# Reshaping a nanobody against a PadR-family protein

An isoleucine lay at the centre of this site, on a helix that also presented leucines, glutamates and a glutamine. It belonged to the target, a transcription regulator PadR N-terminal domain-containing protein from Candidatus Campbellbacteria. Every structure and every effect on binding described here was computed, and none was measured.

Target sequence: MPIKNFLVLSILYSGQSKEVSEIYQILLLEYEIEISLSGLYVVINKMKKDKLIYSRYADGKKYVLTITQTGKEEFNETKKILEKVFSKIY

Starting nanobody: QVQLVESGGGLVQPGGRLRLSCAASGFTFSRAIMQWYRQSPGTERELVAAIASKGGRTDYGDSVKGRFTISRDNAKTTVYLEMNSLKPEDTATYYCSAIFRLDTYWGRGTQVTVSS

The two are predicted to dock like this:
Amino acid sequence: MPIKNFLVLSILYSGQSKEVSEIYQILLLEYEIEISLSGLYVVINKMKKDKLIYSRYADGKKYVLTITQTGKEEFNETKKILEKVFSKIY
Amino acid sequence: QVQLVESGGGLVQPGGRLRLSCAASGFTFSRAIMQWYRQSPGTERELVAAIASKGGRTDYGDSVKGRFTISRDNAKTTVYLEMNSLKPEDTATYYCSAIFRLDTYWGRGTQVTVSS
């Protein structure tokens, strides 16, 4: 799994829907990921195609993103691999 | 309960300056992204500025780059927006916003009006 996919899934993991702008600010300012807004849309569109996330229009509002069950499963698989990696370093 | 209280808005002439403040309480301020948004009637809310929890990293809307500066004082749990070279297009309600533990919180806003 690409690292940016993993980070986006982590932000959405609770199942709470979030706008793209909110995800962008977290990636840029807290995770310090070098990414443009257009670059984030490329990542998101790929993740939607892979059915890791879906978008919906909140009534009278903006498009929001939500993690899918497949997205949660792939996040958890990657997390388990990373936990094994860290446990074997020492 | 999260509280964000904006102040410092008002009427100012074109080319003038204002400094907005947002007093924050009810969360660990030093672990939150702080932001300023603005909205004019009939438009969508737009990002003005954002600042990382530790300070240092910032983001600005294209229309305000070079004129506006966001800063924070974690000891006073306060975020600031220094607005210079104000234009009539900057007229809006300005909202303080916080992202804390992946949730977003909003203040009530303060009005800024730039008119001769």

Residues are numbered sequentially along each chain, without an antibody numbering scheme. The binder's CDR1 and CDR3 loops met the central isoleucine, target Ile26, while CDR2 lay along target Gln25 to Glu32. All swaps were in the binder, and each candidate was built on and compared with the best design so far, called the parent sequence.

## Ile33Leu and Leu102His

Predicted affinity was higher with this pair. In CDR1, Leu33 kept the isoleucine's packing against target Ile26, Leu29 and Glu30 and also reached Gln25.

In CDR3, His102 gave up target Ile26 but retained Ile11 and a backbone hydrogen bond to Lys18. It added packing against Ser10 and hydrogen bonds to the Ser10 backbone and Tyr31, as suits a ring that is both flat and polar. Binder Arg57 lost its bond to the target Glu32 backbone. Neither swap could be credited alone, and both were carried forward.

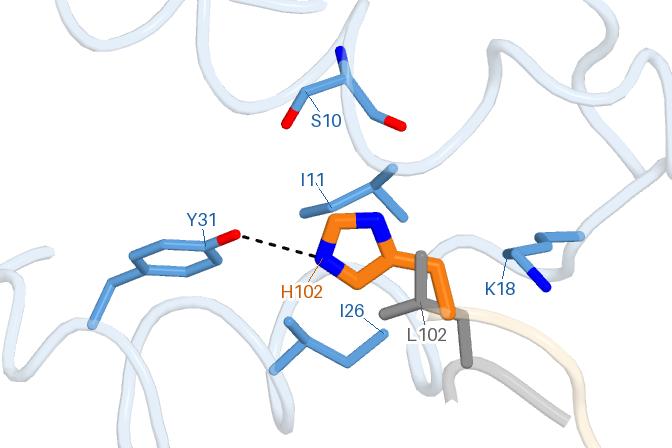
Leu102His with target Ser10, Ile11, Lys18, Ile26 and Tyr31; close-ups show the old side chain in gray, the new in orange and target residues in blue. Throughout, dashed lines are the polar contacts of just the one model drawn; the text follows the consensus of the predictions, so the two can differ.

## Leu33Phe and Thr104Val

The modelled interface deteriorated sharply, and the pair was dropped. No reliable pose emerged. Phenylalanine may have crowded CDR1 against the target helix, while valine lacked the hydroxyl with which Thr104, in CDR3, could bond to target Glu22. Either could have been responsible.

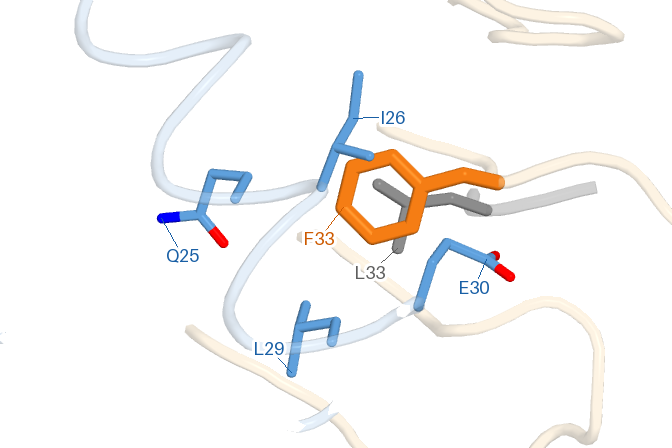
Leu33Phe with target Gln25, Ile26, Leu29 and Glu30.

## Arg57Leu

Computed binding stayed about level, so the parent sequence stood. Leucine at this CDR2 position still rested against target Glu32 but lost the hydrogen bond to the Leu28 backbone, while binder His102 picked up packing against target Tyr31. The arginine's charge appeared dispensable, despite the neighbouring glutamate.

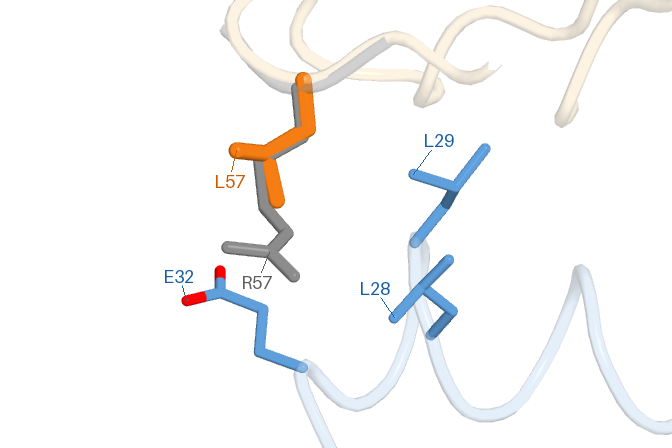
Arg57Leu with target Leu28, Leu29 and Glu32.

## Ala52Ser

This swap left predicted affinity essentially unchanged and was not adopted. Serine touched target Leu29 from CDR2 just as alanine had. Its hydroxyl gained no bond to the target, unsurprisingly beside a hydrocarbon side chain.

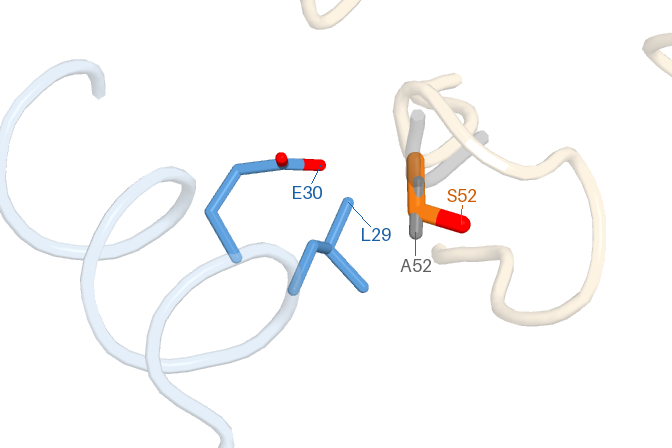
Ala52Ser with target Leu29 and Glu30.

## Ile99Val

The modelled interface was about as good as before, and Ile99 stayed. Valine, one carbon shorter but branched in the same place, still packed on target Ile26 from CDR3. Further along the loop, His102 gained packing with target Tyr31, Asp103 bonded to target Ser14 and the Thr104 backbone bonded to target Gln16, with no net benefit.

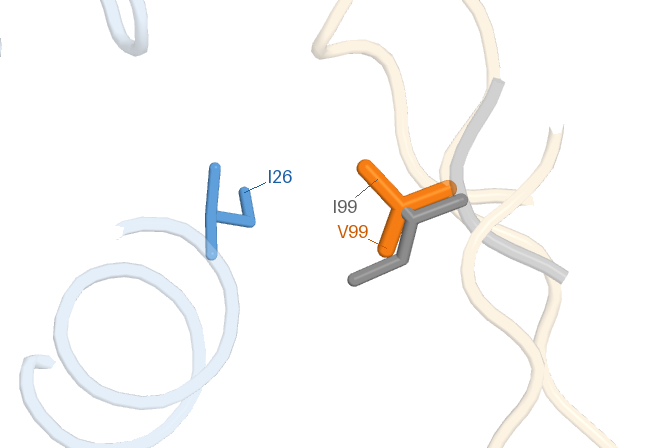
Ile99Val with target Ile26.

## Ser53Lys and Ile99Leu

Computed binding fell steeply, and the candidate was discarded. The complex could not be placed with confidence. Ser53, in CDR2, had bonded to target Glu30 through both backbone and side chain, a close arrangement that a long lysine might not preserve despite its complementary charge. Leucine also changed the shape facing target Ile26, so the cause remained ambiguous.

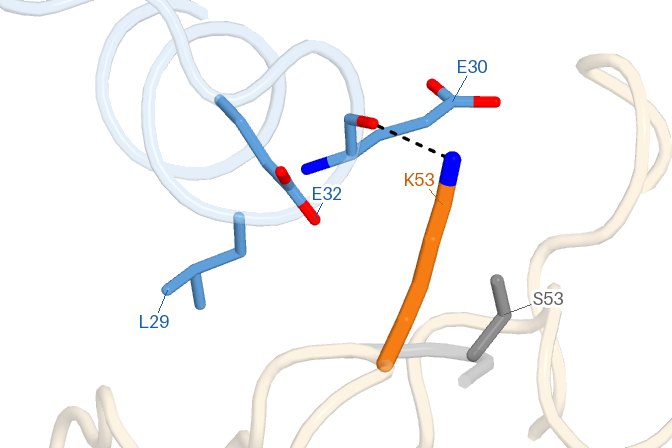
Ser53Lys with target Leu29, Glu30 and Glu32.

## Thr104Ser

Here the modelled interface improved, and the candidate became the parent sequence. Ser104 kept the hydrogen bond to target Glu22 and added one from its backbone to Gln16. Binder His102 now packed on target Tyr31, and binder Asp103 bonded to target Ser14.

Removing the methyl group may have let CDR3 settle while preserving the useful hydroxyl. However, the same new contacts had appeared with Ile99Val to no advantage, so they were not the whole explanation.

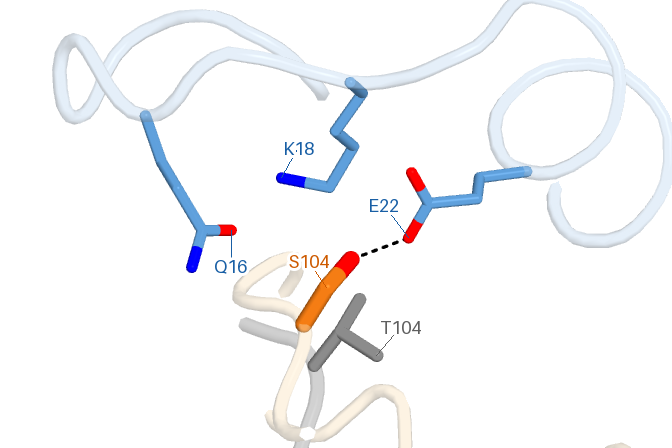
Thr104Ser with target Gln16, Lys18 and Glu22.

## Ala50Asn

Predicted affinity was far lower, and the alanine was retained. Ala50, at the start of CDR2, had sat against target Gln25, whereas the asparagine version yielded no trustworthy pose. The space probably fitted a methyl group better than a larger amide in need of hydrogen-bond partners.

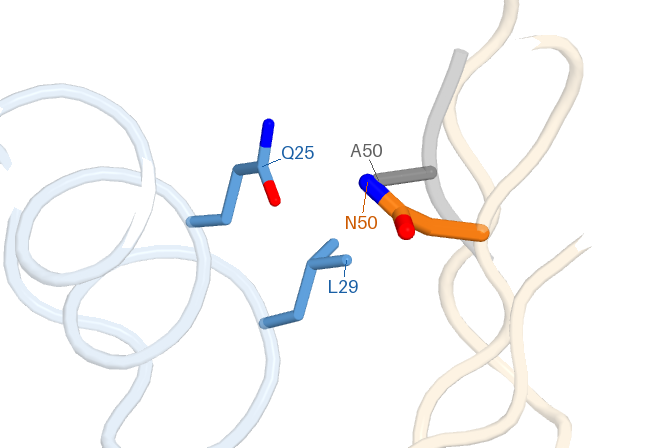
Ala50Asn with target Gln25 and Leu29.

## Ala50Lys and Ser104Tyr

Together these swaps were expected to hurt badly and were rejected. Again the binder's position was uncertain. Lysine put a long, charged chain where alanine had met target Gln25, and tyrosine put a bulky ring where serine had bonded to target Gln16 and Glu22. Crowding was plausible at either spot.

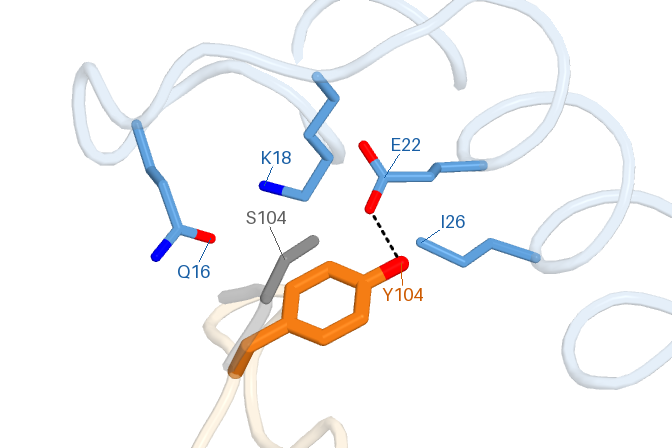
Ser104Tyr with target Gln16, Lys18, Glu22 and Ile26.

## Ile99Leu

On its own, this swap sent computed binding far down, so it was not kept. Leu99 still packed on target Ile26, and the contacts did not explain the loss. Isoleucine and valine both branch at the first side-chain carbon, while leucine branches one further out, so shape may have mattered. The earlier loss with Ser53Lys therefore could not be pinned on the lysine.

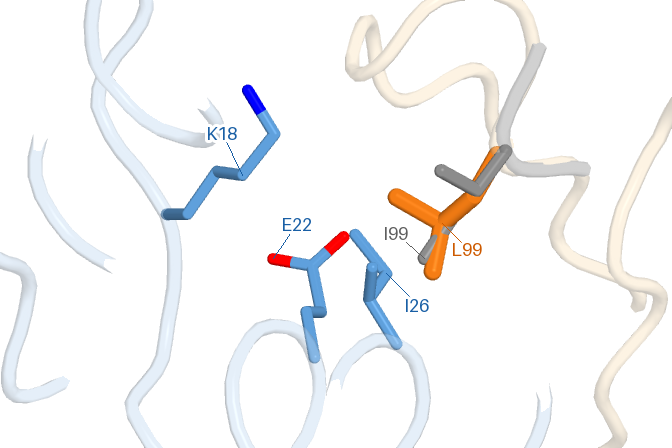
Ile99Leu with target Lys18, Glu22 and Ile26.

## Asp103Leu

Predicted affinity was much higher, making this the new parent sequence. The CDR3 aspartate had hydrogen-bonded to target Ser14, whereas leucine only grazed Ser14, Gln16 and Lys18. The new contacts came elsewhere: binder Ser104 bonded to target Lys18, and framework Glu44 packed against target Lys61.

Leucine's own contacts could hardly account for the gain. It may have favored a better loop shape or avoided the cost of partly burying a polar group.

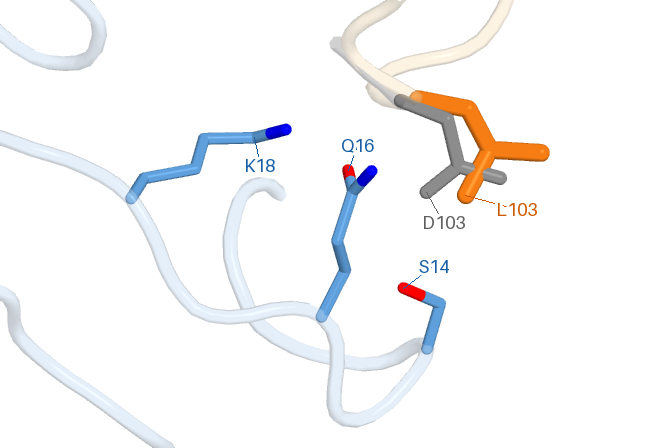
Asp103Leu with target Ser14, Gln16 and Lys18.

## Ala52Thr and Ser53Thr

With these CDR2 swaps, the modelled interface deteriorated greatly, and the parent sequence was kept. Thr52 still touched target Leu29, but Thr53 lost the serine's hydrogen bonds to Glu30 and held no stable target contact. Binder Leu33 lost Glu30 as well. The added bulk may have displaced the loop, though neither threonine was tested alone.

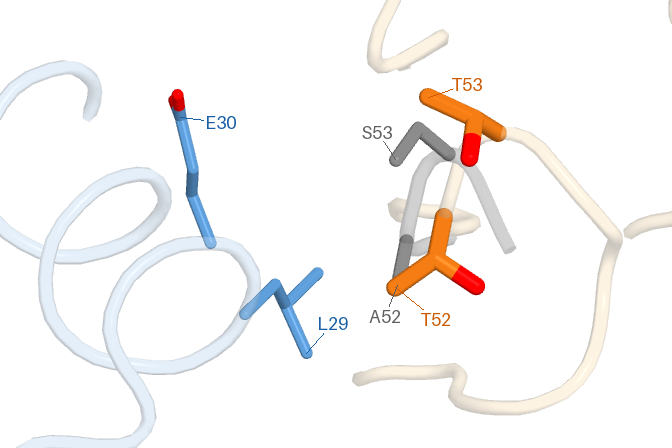
Ala52Thr and Ser53Thr with target Leu29 and Glu30.

## Leu33Val

Computed binding dropped a long way, and Leu33 remained. Valine touched only target Glu30, leaving Gln25, Ile26 and Leu29. Binder Ala52 also parted from target Leu29, and binder Ser104 lost its bond to target Lys18. Valine was probably too short to span this face of the helix from CDR1.

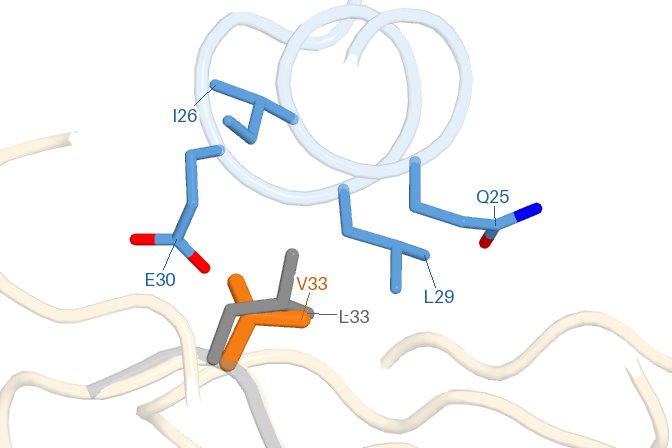
Leu33Val with target Gln25, Ile26, Leu29 and Glu30.

## Arg57Asn and Leu103Asn

This candidate had far lower predicted affinity and was set aside. Yet both asparagines made hydrogen bonds: Asn57 to target Glu32, in place of arginine's packing, and Asn103 to target Ser14. Binder Gln35 also gained contact with target Gln25, while Ser104 lost its bond to target Lys18.

Position 103 thus resembled its earlier aspartate state, which hinted that a small polar residue was unfavorable there even without a charge. A cost from Asn57 could not be excluded.

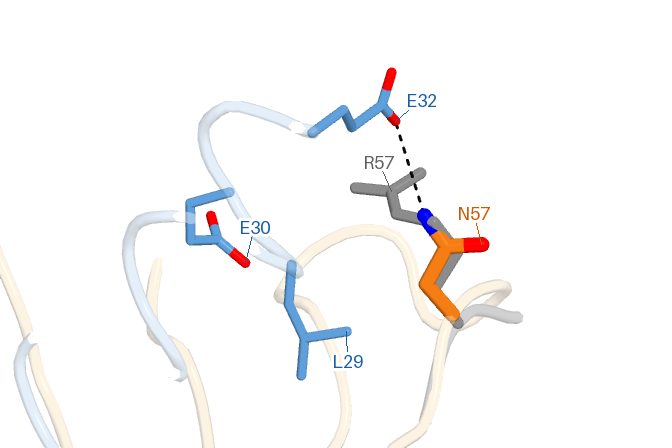
Arg57Asn with target Leu29, Glu30 and Glu32.

## Ser104Gln

The swap was expected to hurt severely and went no further. Glutamine merely leaned on target Glu22, losing serine's hydrogen bonds to Gln16, Lys18 and Glu22. Binder Tyr37 lost its bond to target Ser21, Arg45 its salt bridge to target Glu19, and Ala50 its packing on target Gln25. Such scattered losses suggested that the longer side chain had shifted the whole binder.

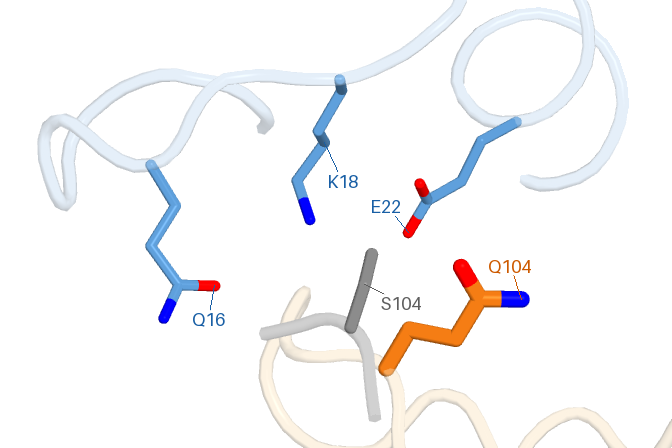
Ser104Gln with target Gln16, Lys18 and Glu22.

## Ala52Leu

Computed binding went down, so Ala52 stayed. Leucine reached target Glu30 as well as Leu29, but binder Ser53 lost its backbone bond to Glu30 and Leu33 lost its packing there. Framework Glu44 also left target Lys61. Since serine had been tolerated at position 52, size was the likely problem, with leucine gaining contact at its neighbours' expense.

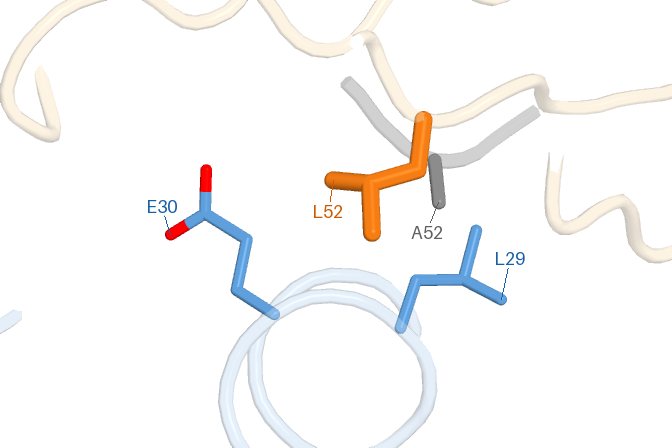
Ala52Leu with target Leu29 and Glu30.

## His102Asn and Ser104Thr

The modelled interface deteriorated, and neither CDR3 swap was kept. Asn102 preserved the hydrogen bonds to the target Ser10 backbone and Lys18, along with packing on Ile11, but lost packing on Ser10 and all contact with Tyr31. Thr104 kept serine's bonds and pressed against target Glu22, which binder Trp106 no longer touched.

The missing ring may have mattered, but threonine had already fared worse than serine at position 104 and could have contributed too.

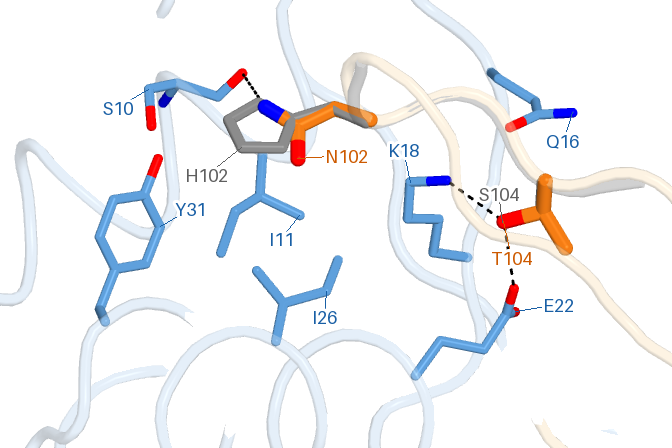
His102Asn and Ser104Thr with target Ser10, Ile11, Gln16, Lys18, Glu22, Ile26 and Tyr31.

## Arg31Asn

Predicted affinity held roughly steady, and the parent sequence was unchanged. Neither arginine nor asparagine at this CDR1 position made a persistent contact with the target, so there was probably little to gain or lose.

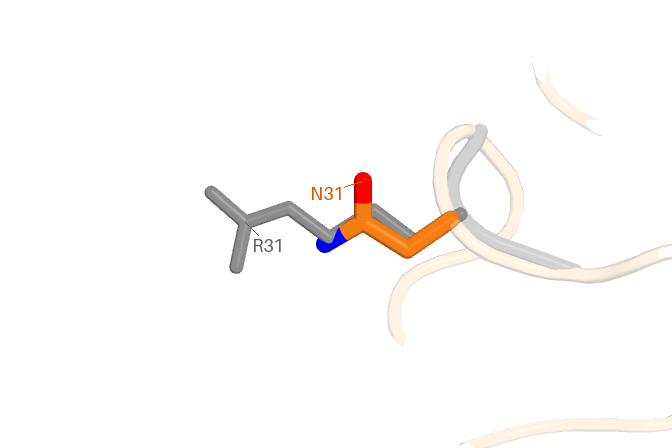
Arg31Asn, with no target residue close enough to be drawn.

## The final design

The best design was the Asp103Leu candidate, which also carried Ile33Leu, Leu102His and Thr104Ser. Its interface was confidently modelled, and its predicted affinity was far higher than that of the starting nanobody.

Final sequence: QVQLVESGGGLVQPGGRLRLSCAASGFTFSRALMQWYRQSPGTERELVAAIASKGGRTDYGDSVKGRFTISRDNAKTTVYLEMNSLKPEDTATYYCSAIFRHLSYWGRGTQVTVSS

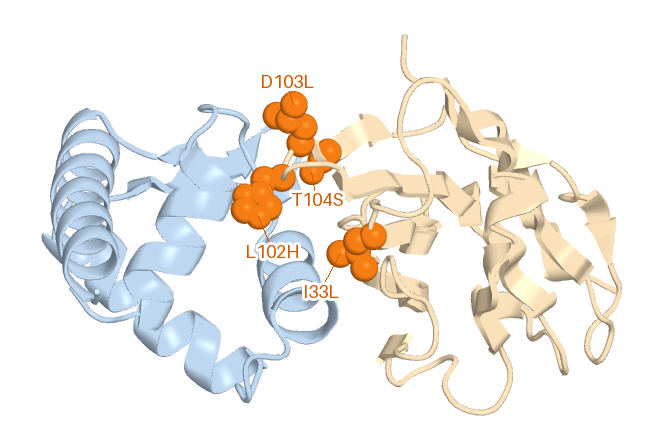
The final complex, with the target in pale blue, the binder in pale orange and side chains that differ from the start as orange spheres.

## What this target wants from a binder

Against the helix bearing target Ile26 and Leu29, the predictions favored closely fitted hydrophobic side chains: leucine at binder position 33, and isoleucine or valine at 99. In CDR2 they favored small residues, with Ala50 against target Gln25, alanine or serine at 52 against Leu29, and Ser53 bonded to Glu30.

In CDR3, the favored combination was His102 packing and bonding among target Ser10, Ile11 and Tyr31, a nonpolar Leu103, and a compact Ser104 bonding to target Gln16, Lys18 and Glu22. Binder Tyr37, Arg45, Leu47, Asp59 and Trp106 also supported the modelled interface but were never varied. Positions 31 and 57 each tolerated a substitution.

The predictions argued against shortening Leu33, placing leucine at 99, enlarging positions 50, 52 or 104 much, and returning a small polar residue to 103. An extra hydrogen bond or a conservative-looking swap was no guarantee of better computed binding, which seemed to depend on each side chain fitting without displacing its neighbours.